# Reshaping a minibinder for a dihydrodipicolinate synthase family protein

The target, a dihydrodipicolinate synthase family protein from Hyphomicrobiales: SLWHIAMPSGGGIHSISSRWQSTSGLVNVFPERSHAIHRALENGDFGGARALIDAIAGFEALRTKYNNGANVTVVKEALGMLGNDVGPVRVPGVVSLNGEEREALRAIVDRVKAEALAA

The starting design, a three-helix minibinder of 65 residues: SPEDSPEFQKKRLRFKSIVLFLANKGDLEKMKKQLLESFGFSEEDYKILYNLIKEDVEQIEKANQ

Here is the predicted structure of the unmutated complex.
């Protein structure tokens, strides 16, 4: 007899995927790093993946500050530090980075750039 | 489209979950807290995501012994 789909597997997967899809800041800012992490994980190279993620763990932490209020700010400022022409930050509801946070972001961007050149 | 397939969605969520786990220095409790409090996922959502990476977490923890 034909198999019967009484309950589609991954129903929760689809919902979670939809809700998480819009937060792809790492791929947008550091696409080569993101691809390298993907490759390391696919190859089971968890040590390599950990090392690559270590350099950007602070980027993810900054994005989530202020209940994600800094998320867009961090992405746009990082793209600007990388030389991309970015539009103005949205005014209402978006949290600006303070000087210390901005310097931390700059250090992360500089490190990822330096590691990319050494590869 | 490939992005709508269950297999692609699972791979993408596995990737995102492992990255979050390692970004939290391999601390599952911190990762769960971030998923629930910062991303707004439910306890059931967390269980689904954890099941996607359970074997990876076990392998990473063994490697750190």
């Amino acid at each position: 007899s034909l198999w019967h789909i009484a309950m589609p597997s991954g129903g929760g997967i689809h919902s979670i995927s939809s809700r998480w899809q819009s937060t792809s800041g790492l791929v947008n800012v550091f696409p080569e790093r993101s691809h390298a992490i993907h490759r390391a994980l696919e190859n089971g190279d968890f040590g390599g993946a950990r090392a690559l993620i270590d350099a950007i763990a602070g980027f993810e932490a900054l994005r989530t500050k202020y209940n994600n209020g800094a998320n867009v700010t961090v992405v746009k400022e990082a793209l600007g530090m990388l030389g991309n022409d970015v539009g103005p930050v949205r005014v209402p509801g978006v949290v600006s980075l303070n000087g210390e946070e901005r310097e931390a972001l700059r250090a992360i961007v500089d490190r990822v750039k330096a590691e990319a050149l050494a590869a | 489209s490939p992005e709508d397939s269950p297999e692609f969605q699972k791979k993408r969520l596995r990737f995102k979950s492992i990255v979050l786990f390692l970004a939290n220095k391999g601390d599952l409790e911190k990762m769960k807290k971030q998923l629930l409090e910062s991303f707004g996922f439910s306890e059931e959502d967390y269980k689904i995501l954890y099941n996607l990476i359970k074997e990876d977490v076990e392998q990473i923890e063994k490697a750190n012994q």

On one side of the target's site, I13, I16 and W20 form a hydrophobic patch bordered by H14, S17 and R19. On the other, L41, F46 and I53 lie among the polar H38, E42, R50 and D54. The binder's helices 1 and 3 span both sides, while helix 2 meets target W20.

Every structure and outcome here reflects a computer prediction, not an experiment.

## Variant 1: L13H + V19F

Relative to the starting design, L13H + V19F makes the predicted interaction much weaker. In binder helix 1, L13 nestles among target I13, I16, S17 and W20, and binder V19 meets target I53. The variant cannot be placed reliably on the target. A polar ring in a greasy patch or excess bulk at position 19 could be responsible.

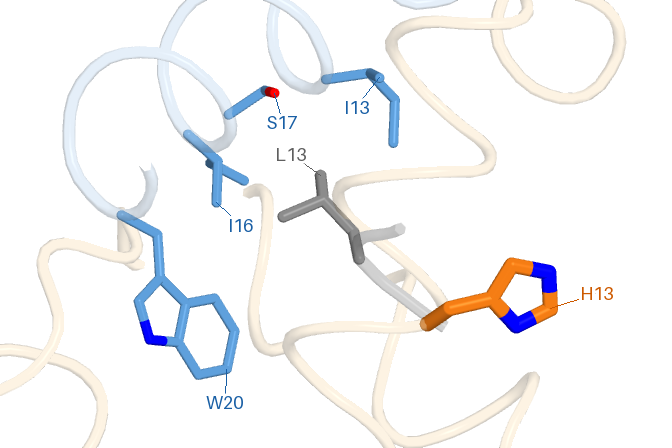
L13H overlaid on the earlier pose, with the old side chain gray, the new one orange and target I13, I16, S17 and W20 blue. Each close-up shows one of several predicted models, with close polar atoms joined by dashes; the discussion ignores those that don't recur across predictions.

## Variant 2: A23V + L52Q + D56Q

A23V + L52Q + D56Q is expected to leave the binder holding the target far less tightly. Binder A23 originally touches target A57, binder L52 covers target I13, and binder D56 has no steady partner. No dependable binding arrangement emerges afterward, so crowding at 23 and lost hydrophobic cover at 52 are only possibilities.

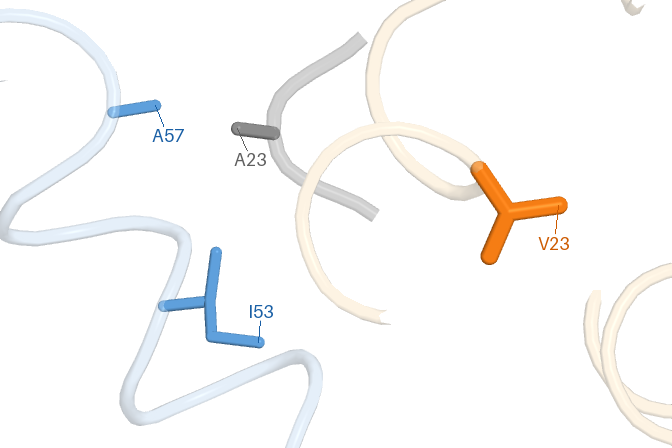
A23V overlaid on the earlier pose, beside target I53 and A57.

## Variant 3: L22F + L52Q

Next comes L22F + L52Q, which greatly diminishes predicted binding. The two binder leucines rest against target I53 and I13, respectively, and with both replaced the binder's placement is uncertain. L52Q recurs from variant 2, which casts suspicion on it without isolating its effect.

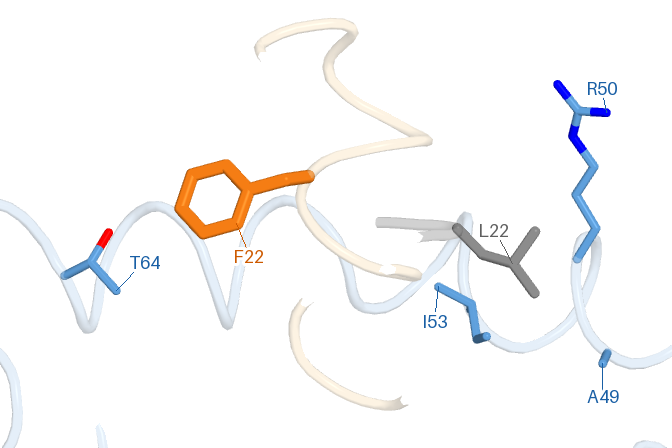
L22F overlaid on the earlier pose, with target A49, R50, I53 and T64.

## Variant 4: R12K + Q34N + I48Q

Compared with the starting design, R12K + Q34N + I48Q weakens the modelled interaction. In binder helix 3, I48 lies against target G12, I13 and I16, whereas glutamine only grazes G12 and I16. Binder K10 and L52 also lose target I13. Since binder positions 12 and 34 have little contact to begin with, a loosened hydrophobic patch is a plausible cause.

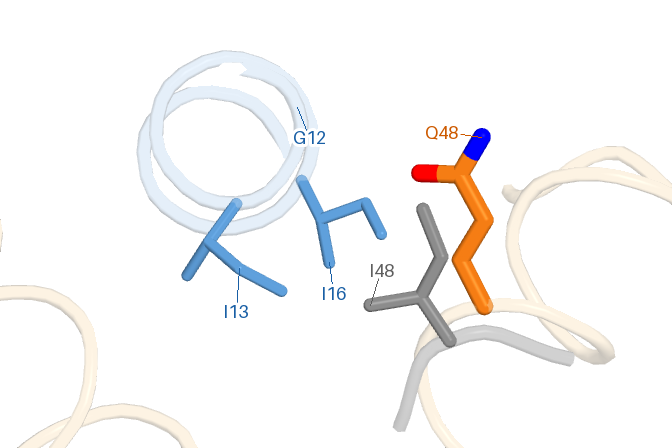
I48Q beside target G12, I13 and I16.

## Variant 5: S17I + N51D + L52E

S17I + N51D + L52E is predicted to leave the binder less tightly bound. The new isoleucine makes fuller contact with target W20, but binder Q9 slips off target S17. Binder position 51 stays out of contact. Binder E52 still meets target I13, and putting a charge against that nonpolar side chain may be costly.

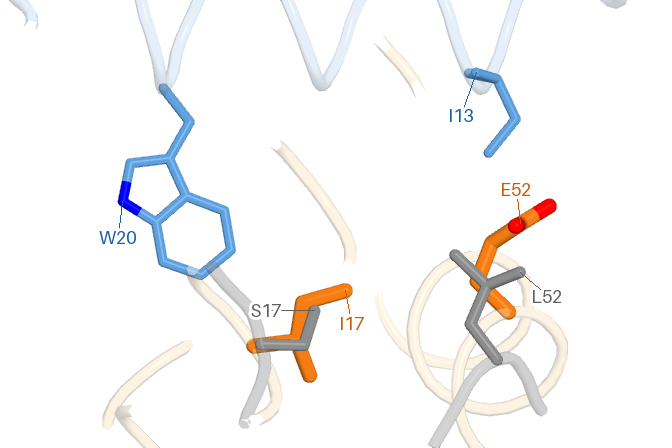
L52E and S17I with target I13 and W20.

## Variant 6: Q9M + V19T

With Q9M + V19T, predicted binding is enhanced. Binder M9 gives up glutamine's hydrogen bond to target H14 but stretches along target I13, H14 and S17. Threonine, similar in shape to valine, keeps the contact with target I53.

Elsewhere, binder R12 gains a hydrogen bond to target S17, and binder F15 and L22 reach target E42 and R50, respectively, while contacts with target I37 and A57 lapse. Helix 1 may be seated better, though neither change can take sole credit. Both carry forward into the best design so far.

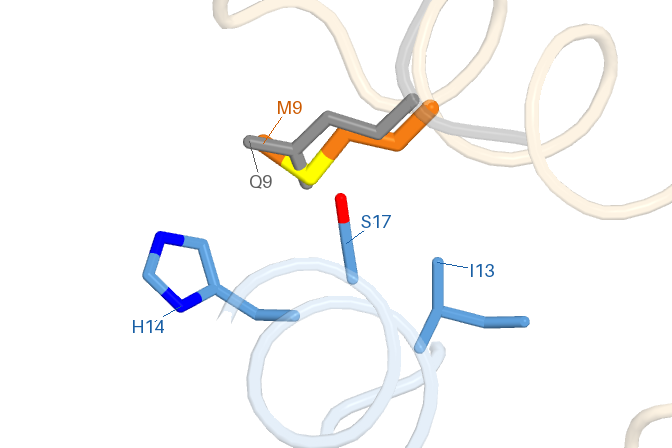
Q9M beside target I13, H14 and S17.

## Variant 7: M9Q + F15H + I18T

Relative to the best design so far, M9Q + F15H + I18T makes the predicted interaction neither clearly stronger nor weaker. Binder H15 keeps phenylalanine's contacts with target H38, L41 and E42 and adds a hydrogen bond to H38. Binder T18 still meets target L41 and F46, while binder Q9 loses target I13. This partly polar surface seems to accept a polar ring, but the changes are not kept.

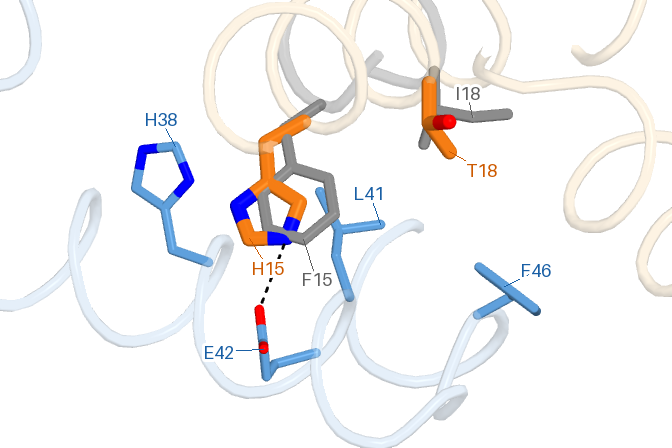
F15H and I18T with target H38, L41, E42 and F46.

## Variant 8: F15Q + L22F

F15Q + L22F is expected to loosen the binder's hold. Binder Q15 hydrogen-bonds to target H38 but loses target E42. Binder F22 adds target F46 to its neighbors, yet binder R12 loses its bond to target S17. The missing ring at 15 or the added bulk at 22 may shift helix 1.

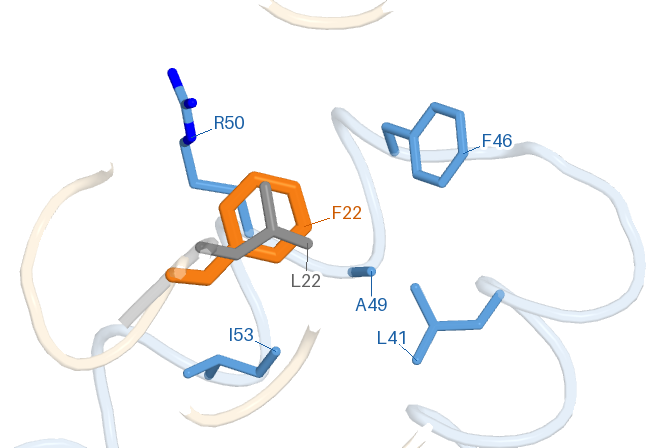
L22F among target L41, F46, A49, R50 and I53.

## Variant 9: R12G + N64Q

Here the changes are R12G + N64Q, and computed binding falls sharply. Glycine removes the side chain that hydrogen-bonds to target S17, and its flexibility may also destabilize binder helix 1. Binder position 64 only brushes target R50 before and after, so R12G is the likelier cause.

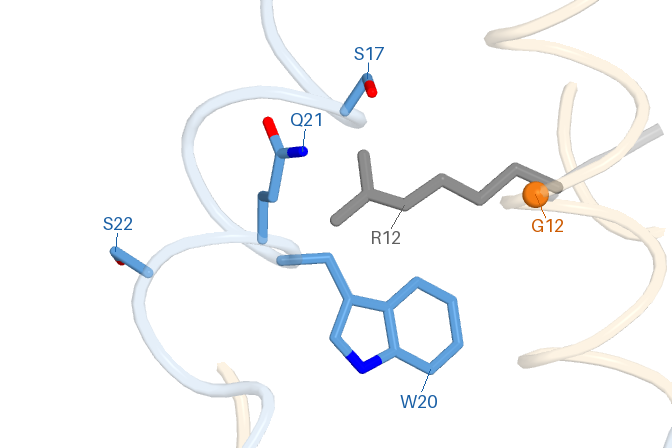
R12G with target S17, W20, Q21 and S22.

## Variant 10: K11A + K16H + L49F

Against the best design so far, K11A + K16H + L49F makes the modelled interaction much weaker. Beforehand, binder K11 forms a salt bridge with target E42, binder K16 lies along target W20, and binder L49 meets target I16 and W20. The variant has no trustworthy placement. Alanine cannot form the salt bridge, and the new rings may fit poorly around the tryptophan.

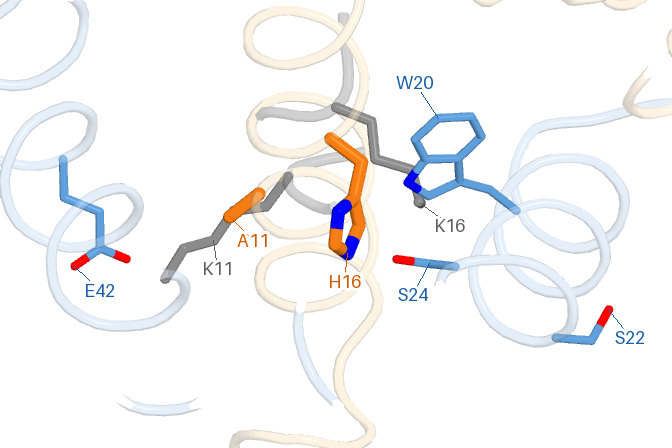
K16H and K11A with target W20, S22, S24 and E42.

## Variant 11: D45E + A63L

D45E + A63L is predicted to leave the binder bound about as tightly as before. In binder helix 3, E45 preserves the salt bridge to target R19 and the contact with target I16, and also reaches target G11. Charge may matter more than length here. Binder L63 only skims target F46. Although binder R12 gains target Q21 and binder N64 bonds to target R50, no benefit follows, and neither change is kept.

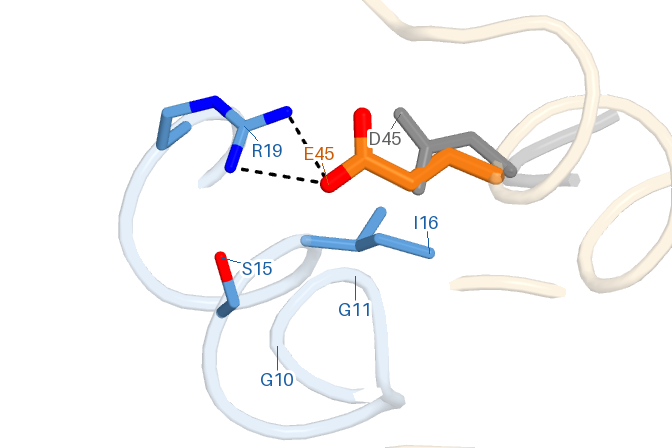
D45E with target G10, G11, S15, I16 and R19.

## Variant 12: K11R + N64H

With K11R + N64H, predicted binding is diminished. Binder R11 retains the salt bridge to target E42 but lacks lysine's snug fit against it. Binder H64 gains a hydrogen bond to target R50, while binder R12 loses its bond to target S17. The losses in helix 1 appear to outweigh the gain.

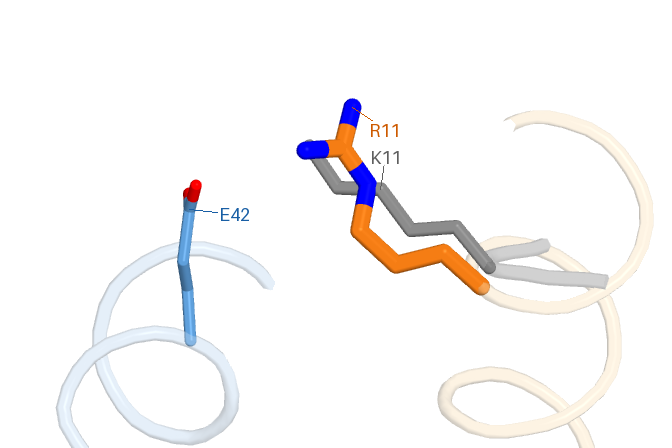
K11R beside target E42.

## Variant 13: L13Q + F15L + S17Y

Relative to the best design so far, L13Q + F15L + S17Y greatly weakens the predicted interaction. Binder L13 normally meets target I13, I16 and S17, binder F15 meets target H38, L41 and E42, and binder S17 grazes target W20. No reliable complex emerges. As in variant 1, a polar residue replaces L13, suggesting that this position needs a hydrophobic side chain.

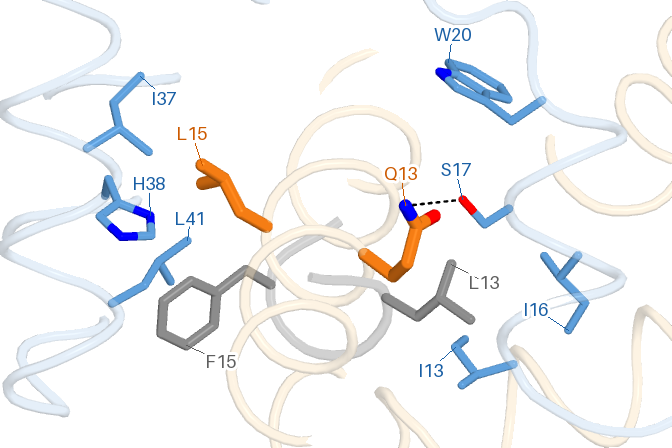
L13Q and F15L with target I13, I16, S17, W20, I37, H38 and L41.

## Variant 14: K16P + S17I + E37K

K16P + S17I + E37K is expected to leave the binder far less tightly bound. Binder P16 and I17 both touch target W20, and binder K37 just reaches target N67. However, binder K11, R12 and L22 lose their respective links to target E42, S17 and R50, despite gains at target A57 and T64. Proline lacks the backbone hydrogen-bond donor a helix uses, so it may distort helix 1.

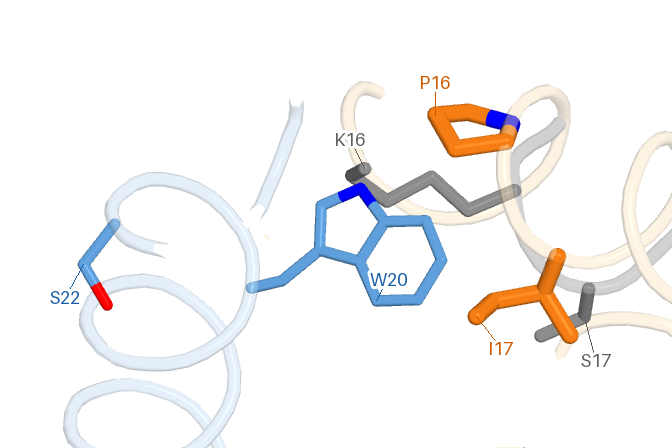
K16P and S17I beside target W20 and S22.

## Variant 15: F15L + L22I + D45N

Next is F15L + L22I + D45N, which strongly reduces modelled binding. Binder L15 trades target L41 and E42 for I37, and binder I22 loses target A49. Neutral binder N45 offers target R19 a hydrogen bond in place of a salt bridge. Any of these losses could contribute, and new contacts at target W20 do not compensate.

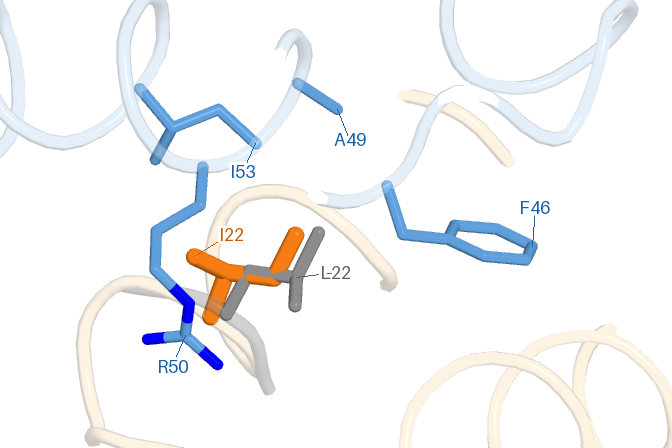
L22I among target F46, A49, R50 and I53.

## Variant 16: M9Q + F15H + K16F

Compared with the best design so far, M9Q + F15H + K16F makes the predicted interaction weaker. Binder Q9 and H15 hydrogen-bond to target H14 and H38, respectively. Binder F16 touches target W20 as lysine does, but binder L20, L35 and L49 all lose that tryptophan. Since variant 7 tolerates M9Q + F15H alongside I18T, the likeliest reading is that phenylalanine disturbs the pocket around target W20.

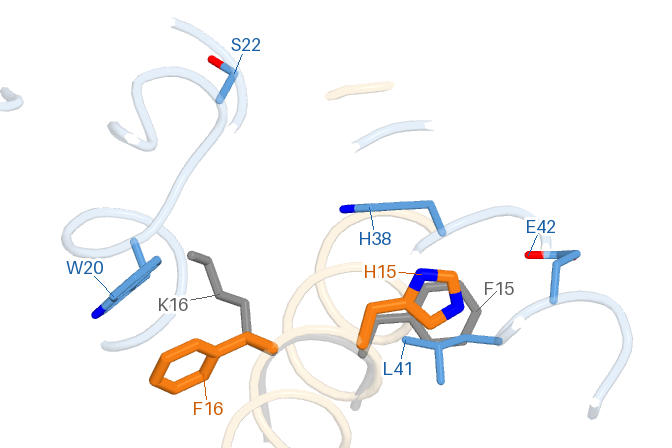
F15H and K16F with target W20, S22, H38, L41 and E42.

## Variant 17: M9Q + A63L + N64D

M9Q + A63L + N64D is predicted to leave the binder holding the target more tightly. Binder Q9 gives up target I13 and recovers its hydrogen bond to target H14. At the end of binder helix 3, L63 settles against target F46, which alanine does not steadily reach. Binder D64 turns a glancing contact with target R50 into a salt bridge.

M9Q and A63L each appear earlier without a gain, which points toward the new charge pair, perhaps working together with the leucine. All three changes carry forward into the best design so far.

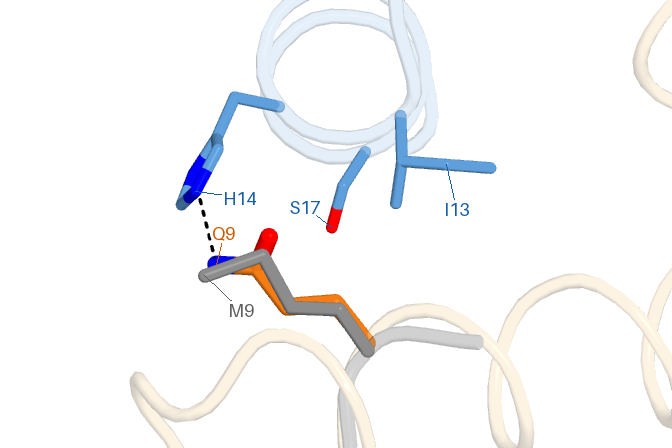
M9Q beside target I13, H14 and S17.

## Variant 18: P6A + F41L + I60H

With P6A + F41L + I60H, computed binding is greatly diminished. Binder F41, in a loop, spans target I16, R19 and W20, and the smaller leucine loses I16. Binder H60 keeps target F46 and adds a hydrogen bond to target R50, while binder A6 scarcely reaches the target. Helix 1 contacts also shift, with binder Q9 bonding to target S17 instead of H14. Thinner hydrophobic cover may contribute, but the cause is not isolated.

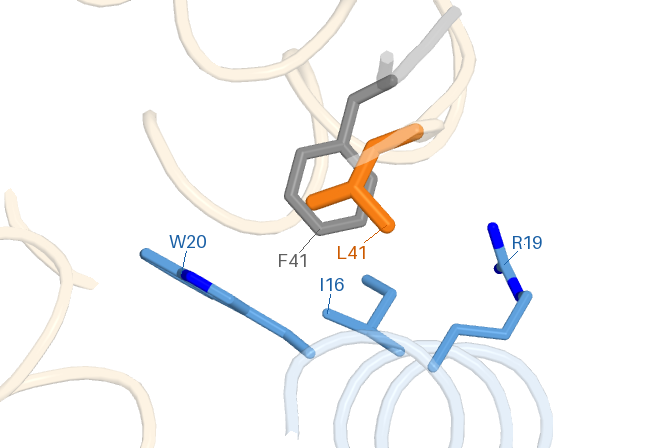
F41L beside target I16, R19 and W20.

## Variant 19: R14M + A23L

Relative to the best design so far, R14M + A23L makes the predicted interaction much weaker. Binder R14 only brushes target F46, and binder A23 target I53 and A57, so the old contacts hardly explain why the variant cannot be placed reliably. Variant 2 also enlarges A23 and fares similarly, hinting that space there is tight.

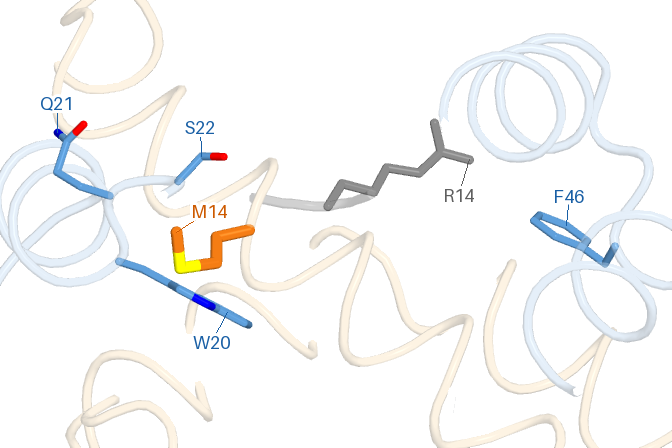
R14M overlaid on the earlier pose, with target W20, Q21, S22 and F46.

## The resulting design: V19T + A63L + N64D

Variant 17 is the best overall, with predicted binding far better than that of the starting design. Because binder position 9 returns to glutamine, the net changes are V19T + A63L + N64D.

Its sequence: SPEDSPEFQKKRLRFKSITLFLANKGDLEKMKKQLLESFGFSEEDYKILYNLIKEDVEQIEKLDQ

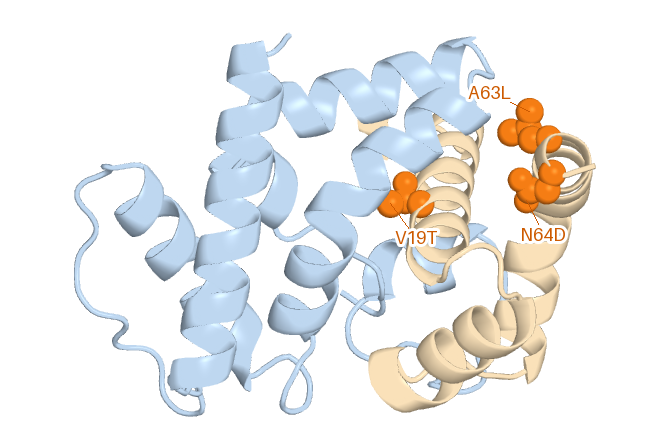
The whole final complex, with the target pale blue, the binder pale orange and the side chains changed by V19T + A63L + N64D as orange spheres.

## What this target wants from a binder

The predictions favor a hydrophobic cradle around target I13, I16 and W20. Binder L13, L20, L35, F39, F41, I48, L49 and L52 supply it, helped by the long, flexible K16. Across the site, they favor a ring at binder position 15 against target H38 and L41, with phenylalanine retained and histidine apparently tolerated. Binder L22 and a compact T19 suit target I53, while binder I60 and L63 cover target F46.

Around these patches, the predictions favor matched polar partners: acidic side chains at binder positions 45 and 64 for target R19 and R50, binder K11 for target E42, and hydrogen bonds from binder Q9 and R12 to target H14 and S17.

They disfavor variants with polar replacements at binder positions 13, 48 or 52, larger residues at 23, glycine at 12, rings or proline at 16, or phenylalanine or isoleucine at 22. Because the changes come in groups, these preferences are inferences. A new hydrogen bond is no guarantee of better predicted binding, so judge each change by what happens across the whole interface.